# Nanobody changes against ribonuclease P protein component

The target was the ribonuclease P protein component of Campylobacter majalis: MGFESLKDSKEFSLVYKEAKKWHSDVCVLFYKPSQENKIAVVASKKVGKAVVRNKSKRLLKSAFVSIARDGLVSQGTYVMIAKGGLDNFSFVNILKSLKWSMKKLGCLR

The starting nanobody, numbered sequentially rather than by an antibody scheme, was: QVQLVESGGGLVQVGGSLRLSCVVSGSTFSDSSVGWYRQAPGKRREMVADIFFDGLTDYAGSVKGRFTISRDNAKKTSYLQMNNVKPEDTGVYYCRLAGEYEYWGQGTQVTVSS

The two are predicted to dock like this:
Amino acid sequence: MGFESLKDSKEFSLVYKEAKKWHSDVCVLFYKPSQENKIAVVASKKVGKAVVRNKSKRLLKSAFVSIARDGLVSQGTYVMIAKGGLDNFSFVNILKSLKWSMKKLGCLR
Amino acid sequence: QVQLVESGGGLVQVGGSLRLSCVVSGSTFSDSSVGWYRQAPGKRREMVADIFFDGLTDYAGSVKGRFTISRDNAKKTSYLQMNNVKPEDTGVYYCRLAGEYEYWGQGTQVTVSS
């Protein structure tokens, strides 16, 4: 199951307004059911300098891809907003945190 | 309504120890993660320690080996044990409860003096 990048500003607005969300150790996860599979990972200046922001986005995207590879994620749009300091977490714990968030939102089997 | 109350801050000498507490009321607590963050004047709030819903932990590199985070789900409380404190540990310490909503405490001041 493949996911495309979410790019449309109107779609971001709809997700932020309408999607269920969960605050975790590493990110805020938004999920909105949809017939199209889209993801976005966002890191604001609160996360740090550009190097830290880019690393944070790669970590979250890699964790999501790992979970989605198992074929157990619901169809829809996922937005992950990185928390400052997530680069202090082990990748195993990032995976655990994201899985828990998805389970709490009902999008992981 | 959810409330987070930090306590245990104060003045501590370099190399000393201090124990912070964060007592949570009005939430389930056990399905949420708890983080401790700190902010020195003129600096960003930074992650110090985190304890997951299941008790696993992660730490900022600057405090590894010196600080220990723990939780007691029966008391809905998280603790931050600060050992061998350094001047750079000075700041306001906040606890964060994360789940369906995000909650922050008011903060407790820690000042490390020589």
């Amino acid at each position: 199951m493949g996911f495309e990048s979410l790019k449309d500003s109107k779609e971001f607005s709809l997700v932020y307004k309408e999607a269920k969300k969960w605050h975790s150790d590493v990110c805020v996860l938004f999920y909105k059911p949809s017939q199209e599979n889209k993801i976005a990972v966002v890191a604001s200046k609160k996360v740090g300098k550009a190097v830290v922001r880019n690393k944070s986005k790669r970590l979250l995207k890699s964790a999501f891809v790992s979970i989605a590879r198992d074929g157990l994620v619901s169809q829809g749009t996922y937005v992950m907003i990185a928390k400052g300091g997530l680069d202090n977490f082990s990748f195993v714990n990032i995976l655990k945190s994201l899985k828990w968030s998805m389970k709490k939102l009902g999008c992981l089997r | 309504q959810v409330q987070l109350v930090e306590s245990g801050g104060g003045l501590v000498q370099v190399g000393g120890s201090l124990r912070l507490s964060c007592v949570v009321s009005g939430s389930t607590f056990s399905d949420s993660s708890v983080g401790w963050y700190r902010q020195a004047p003129g600096k960003r709030r930074e992650m110090v320690a985190d304890i997951f819903f299941d008790g696993l932990t992660d730490y900022a590199g600057s405090v590894k080996g010196r600080f220990t985070i723990s939780r007691d789900n029966a008391k809905k409380t998280s603790y931050l044990q600060m050992n061998n404190v350094k001047p750079e540990d000075t700041g306001v310490y906040y606890c964060r409860l994360a789940g369906e909503y995000e909650y922050w405490g008011q903060g407790t001041q820690v000042t490390v003096s020589s």

All structures and binding outcomes here were predicted by computer, and none was measured.

## CDR3 and the target strand around H23

The first candidate changed G to L at position 99, in CDR3, where the glycine made a backbone-to-backbone hydrogen bond with the target's H23. It scored far below the parent sequence, and no reliable complex emerged. Such a close approach between backbones may leave little room for a side chain.

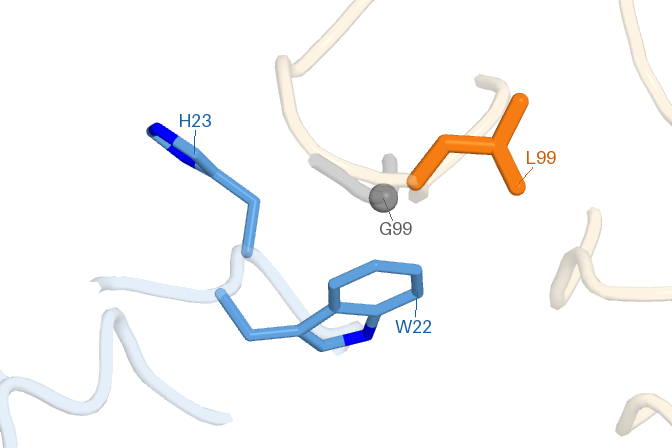
G to L at position 99 near the target's W22 and H23, with the old side chain gray, the new one orange and target residues blue. Each close-up shows one of several predicted models, with close polar atoms joined by dashes; the description keeps to bonds found in a majority of the models.

Next came Y to A at position 101, where the tyrosine only grazed the target's H23. This was a poorer predicted binder. Alanine kept the same faint contact, so the contacts did not explain the drop.

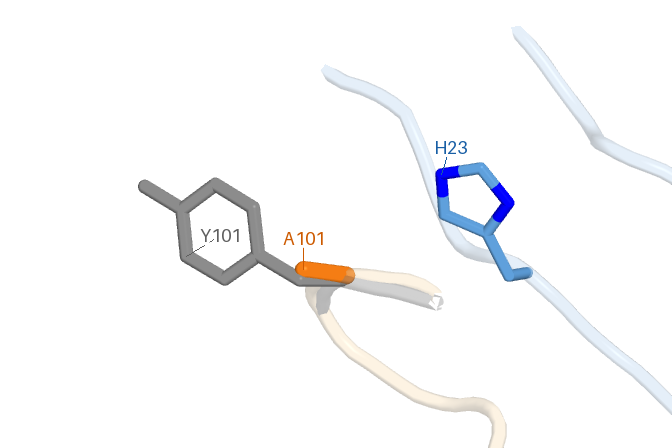
Y to A at position 101, beside the target's H23.

Another candidate tried G to R at position 99, the glycine bonded to the target's H23 backbone. It scored far below the parent sequence, with no dependable placement. Arginine is flexible and polar, yet it fared like leucine, pointing to size or backbone geometry as the obstacle.

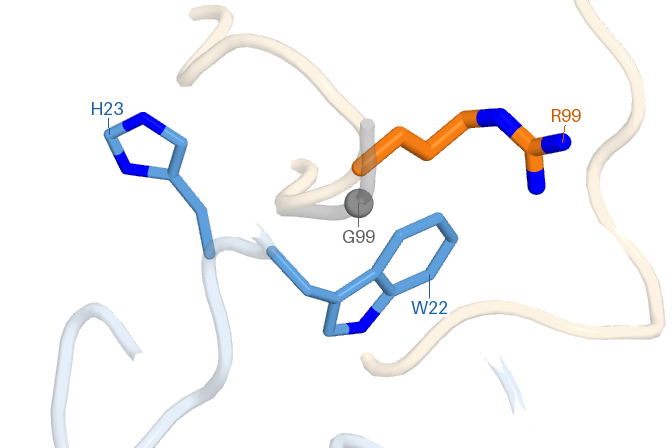
G to R at position 99, with the target's W22 and H23.

The same backbone contact was at stake with G to Y at position 99. The result was a much poorer predicted binder whose position on the target was uncertain. Aliphatic, charged and aromatic replacements had all cost heavily, suggesting that the loop needed glycine's compactness or conformational freedom.

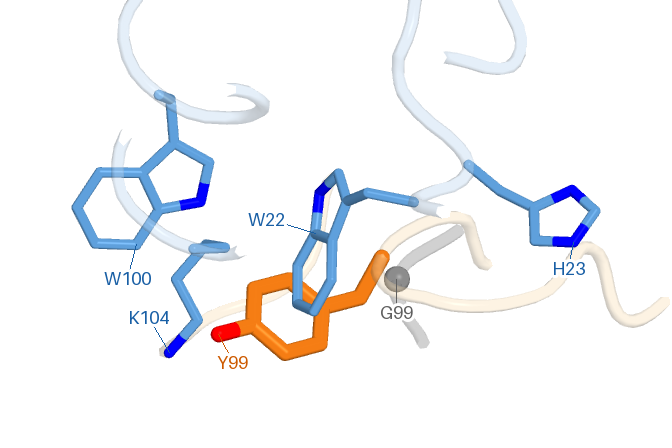
G to Y at position 99, overlaid on the earlier design's pose, with the target's W22, H23, W100 and K104.

Earlier in CDR3, R to K at position 96 replaced an arginine that hydrogen-bonded to the target's S24 backbone and lay against K83 despite their like charges. The candidate scored far below the parent sequence and lacked a convincing binding mode. Lysine kept the charge, so arginine's reach and flat, hydrogen-bonding tip were probably what mattered.

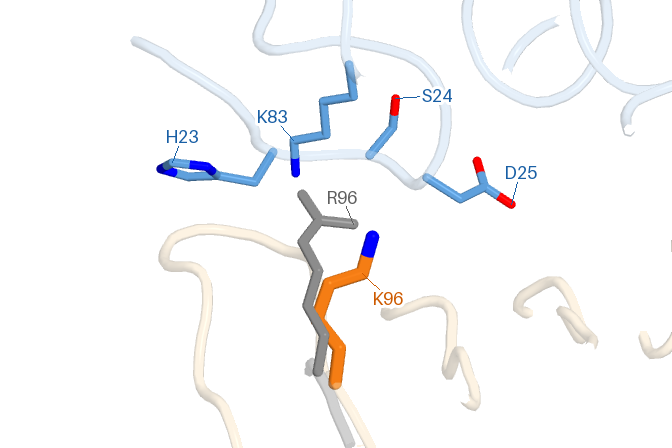
R to K at position 96, among the target's H23, S24, D25 and K83.

## Around the target's D25, F89 and K83

In CDR2, D to E at position 50 lengthened a side chain that rested against the target's F89 and the similarly charged D25. This made a far poorer predicted binder, with no trustworthy complex. The extra carbon may have crowded the site or pushed the negative charges closer together.

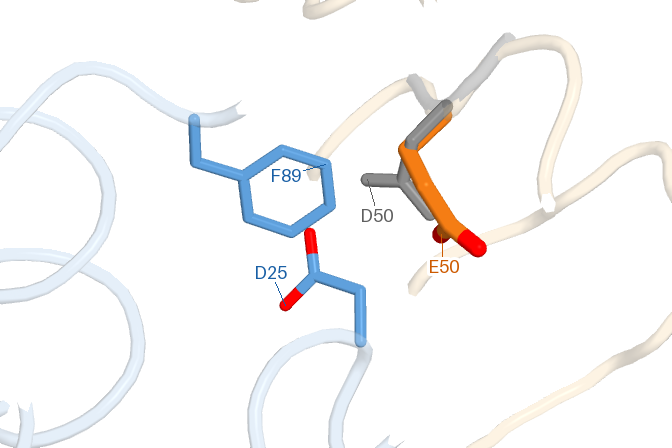
D to E at position 50, next to the target's D25 and F89.

The change of F to Y at position 52 added a hydroxyl to a ring nestled against the target's D25, F89, N93 and S97. It scored far below the parent sequence and could not be placed with confidence. The site may have been too tight for a longer ring with a polar tip.

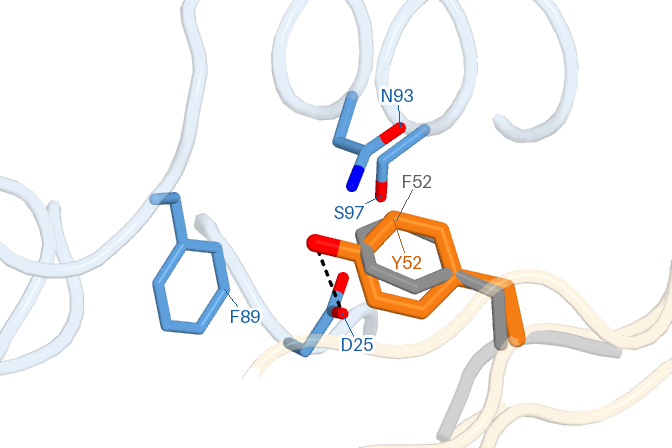
F to Y at position 52, with the target's D25, F89, N93 and S97.

Back in CDR3, E to H at position 102 replaced a glutamate that touched the target's H23 and formed a salt bridge with K83. The candidate was a much poorer predicted binder. Histidine could not supply that salt bridge, but without a reliable structure the cause stayed unclear.

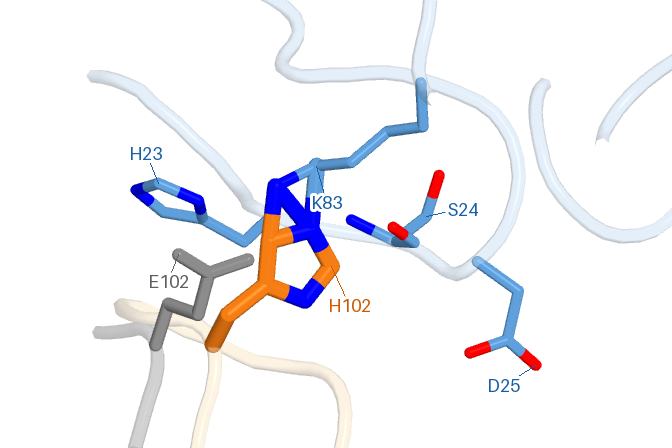
E to H at position 102, near the target's H23, S24, D25 and K83.

In CDR1, S to V at position 33 altered a serine that hydrogen-bonded to the target's D25. This scored far below the parent sequence, leaving no well-defined complex. Valine has no hydroxyl and is branched, so it may have put unwelcome nonpolar bulk beside the aspartate.

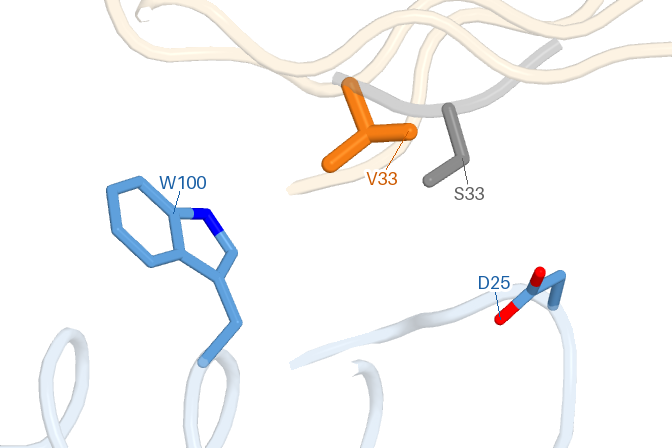
S to V at position 33, with the target's D25 and W100.

## CDR2 and the target helix around K96

The next candidate made the change F to L at position 52, removing the ring that contacted the target's D25, F89, N93 and S97. It was a far better predicted binder and became the parent sequence. Leucine sat against K96 and S97 on the target's helix. The nanobody's D31 gained contact with W22 and its L56 with N93, while its S33 traded a hydrogen bond to D25 for packing. Together with the tyrosine result, this suggested that a smaller hydrophobic side chain let the surfaces settle together more comfortably.

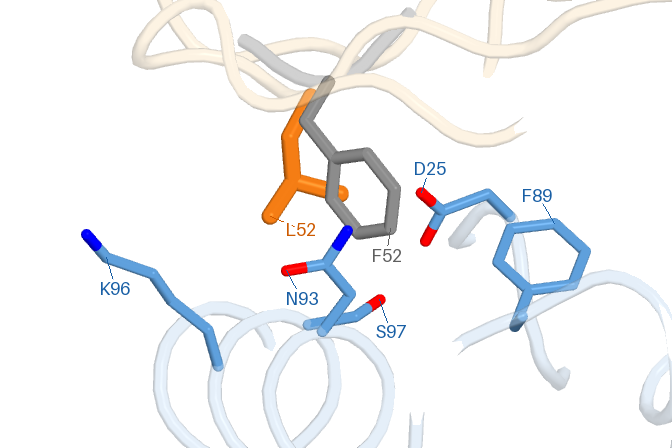
F to L at position 52, with the target's D25, F89, N93, K96 and S97.

Further along CDR2 came L to S at position 56, where leucine leaned on the target's N93 and K96. The candidate scored above the parent sequence and replaced it, keeping L52. Serine hydrogen-bonded to K96, and a small polar group plausibly suited that lysine better than a greasy one. The nanobody's L52 also reached D25 and N93, and its S33 returned from packing to hydrogen bonding with D25. Its D31 lost contact with W22, and its D54 stopped packing against K96.

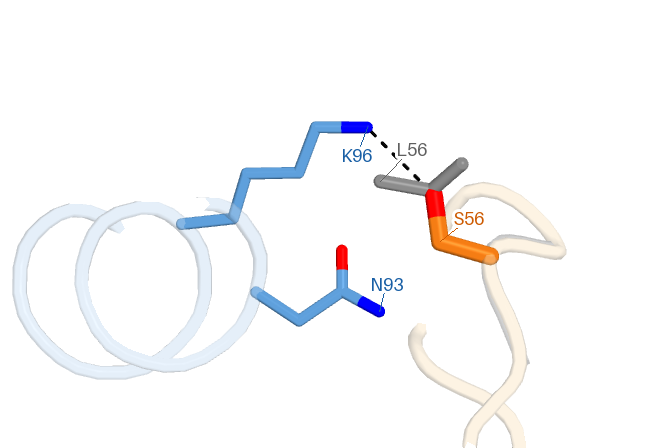
L to S at position 56, beside the target's N93 and K96.

## The end of CDR3 near H23 and K83

With E to W at position 102, a large ring replaced the glutamate that touched the target's H23 and paired with K83. The candidate scored about level with the parent sequence and was not kept. Tryptophan lay against H23 and K83 and hydrogen-bonded to the S24 backbone. The nanobody's R96 gained a salt bridge with D25, while its L52 lost contact with D25 and its A98 with H23. The new interactions may have offset the losses, including the K83 salt bridge, so a negative charge here was not indispensable.

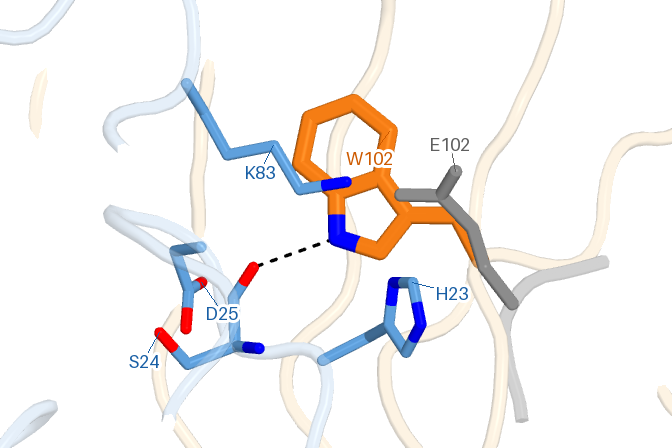
E to W at position 102, among the target's H23, S24, D25 and K83.

Next door, Y to G at position 101 removed the ring that brushed the target's H23. This was a better predicted binder, and it became the parent sequence, carrying L52 and S56 along. Glycine also scarcely reached H23, but the nanobody's D31 regained W22, and its S33 exchanged a hydrogen bond to D25 for packing. Since alanine had scored lower, albeit in an earlier parent sequence, added backbone freedom seemed a likelier explanation than loss of bulk.

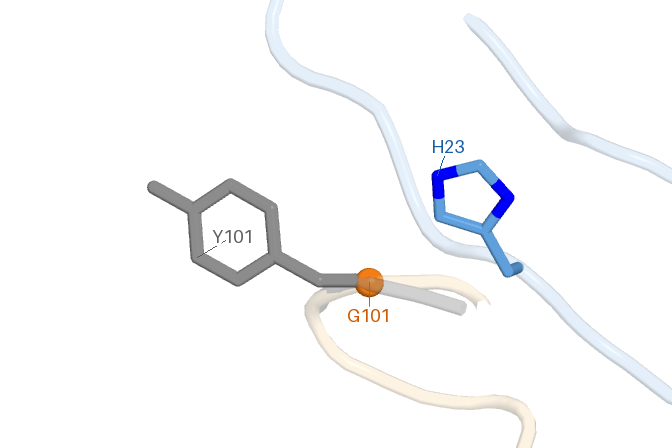
Y to G at position 101, beside the target's H23.

## CDR2 beside F89, S90 and N93

The change of D to Y at position 58 replaced an aspartate that packed against the target's F89 and N93 and hydrogen-bonded to N93 and the S90 backbone. It scored below the parent sequence. Tyrosine kept the packing and bonded to both the side chain and backbone of N93, but lost S90. The nanobody's L52 contact and T57 backbone hydrogen bond with N93 also disappeared, suggesting that the ring disturbed its neighbors.

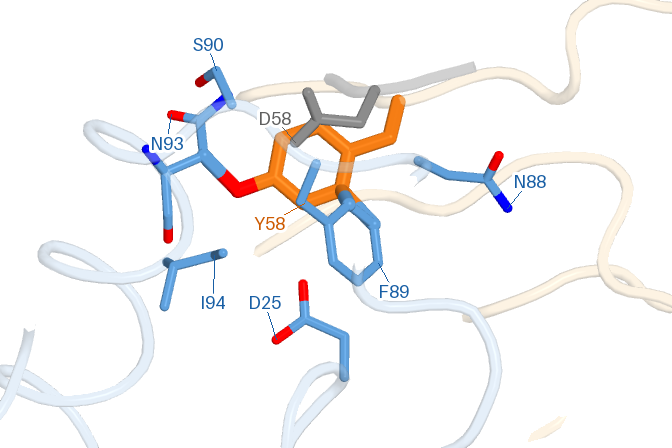
D to Y at position 58, with the target's D25, N88, F89, S90, N93 and I94.

With D to N at position 58, the residue facing the target's F89, S90 and N93 kept its shape but lost its charge. Predicted binding was essentially unchanged, and the parent sequence stayed. Asparagine reproduced the aspartate's contacts, implying that compact hydrogen bonding mattered more than charge.

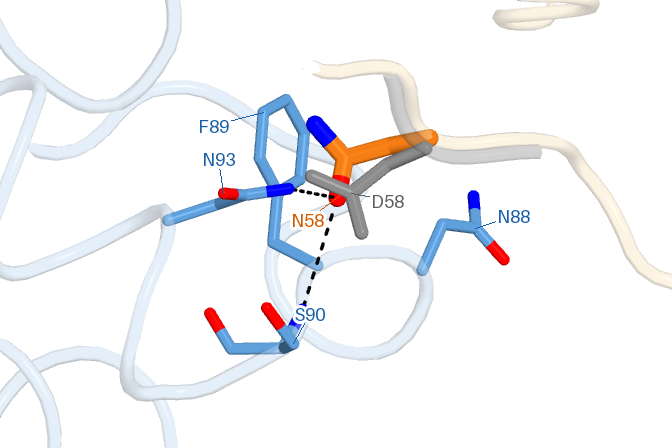
D to N at position 58, near the target's N88, F89, S90 and N93.

## CDR1 and CDR3 on the stretch from H23 to D25

A candidate with S to Y at position 33 enlarged a residue that by then packed against the target's D25 and hydrogen-bonded to its backbone. It was a far poorer predicted binder. Tyrosine touched the target's H23, S24, D25, S97 and W100 and hydrogen-bonded to S101 and the backbones of S97 and S101. The nanobody's R44 also gained a bond to the K46 backbone. Those additions did not explain the drop, but the D25 hydrogen bond was gone, and, as with valine, anything bulkier than serine may have fitted badly.

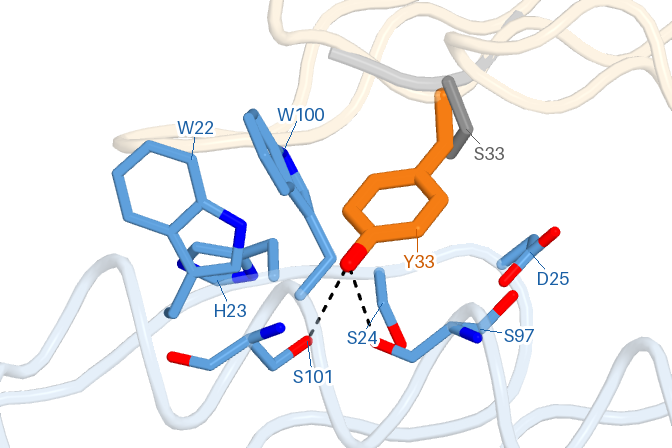
Position 33 changed from S to Y, with the target's W22, H23, S24, D25, S97, W100 and S101.

The change of E to D at position 102 shortened the side chain that met the target's H23 and K83. It scored much the same as the parent sequence and was not adopted. Aspartate kept the H23 contact and the K83 salt bridge, probably enough to hold steady, although the nanobody's R96 lost its bond to the S24 backbone.

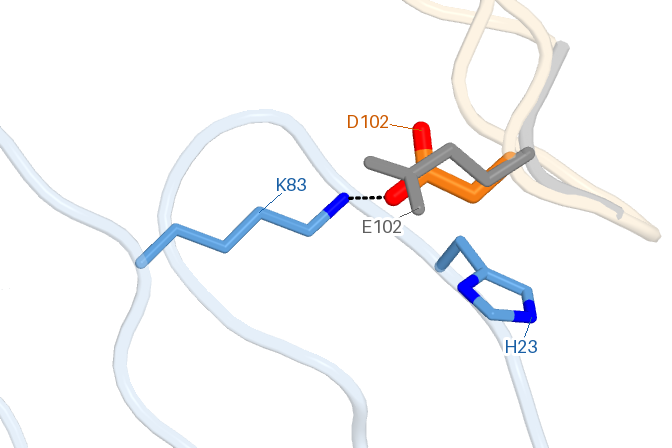
E to D at position 102, with the target's H23 and K83.

## What this target wants

The best design combined L52, S56 and G101. It was a far better predicted binder than the start, with a confidently modelled interface: QVQLVESGGGLVQVGGSLRLSCVVSGSTFSDSSVGWYRQAPGKRREMVADILFDGSTDYAGSVKGRFTISRDNAKKTSYLQMNNVKPEDTGVYYCRLAGEGEYWGQGTQVTVSS

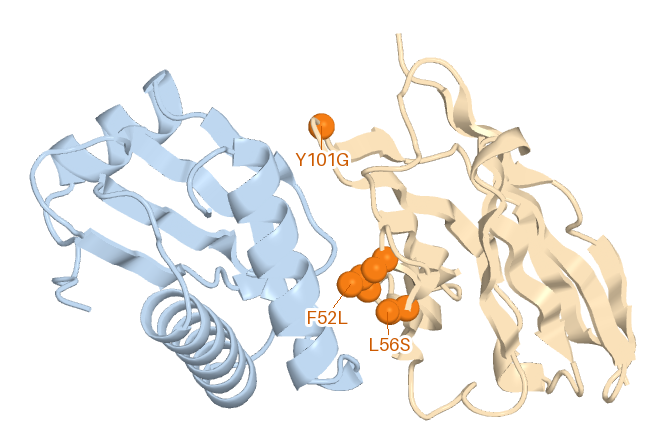
The final complex, with the target pale blue, the nanobody pale orange and side chains that differ from the start as orange spheres.

Along the target's helix, the predictions favored a medium hydrophobic residue at nanobody position 52, against N93, K96 and S97, and a small polar one at 56, bonding to K96. Position 58 suited a compact hydrogen-bonding residue, D or N, facing F89, S90 and N93. The nanobody's D31 and D54 paired with K104 and K96, its F53 rested on W100, and its M47 on N88 and F89, though none of these was varied.

Around the target's H23 to D25, the predictions favored keeping the nanobody's S33, D50, R96 and G99, with glycine at 101. Position 102, beside the target's H23 and K83, tolerated E, D or W, while H fared badly in the starting sequence. The main things to avoid were bulky side chains at 99, extra bulk at 33, 50 and 58, tyrosine at 52 and lysine at 96. Even conservative changes could be costly, and adding contacts did not reliably make a better predicted binder.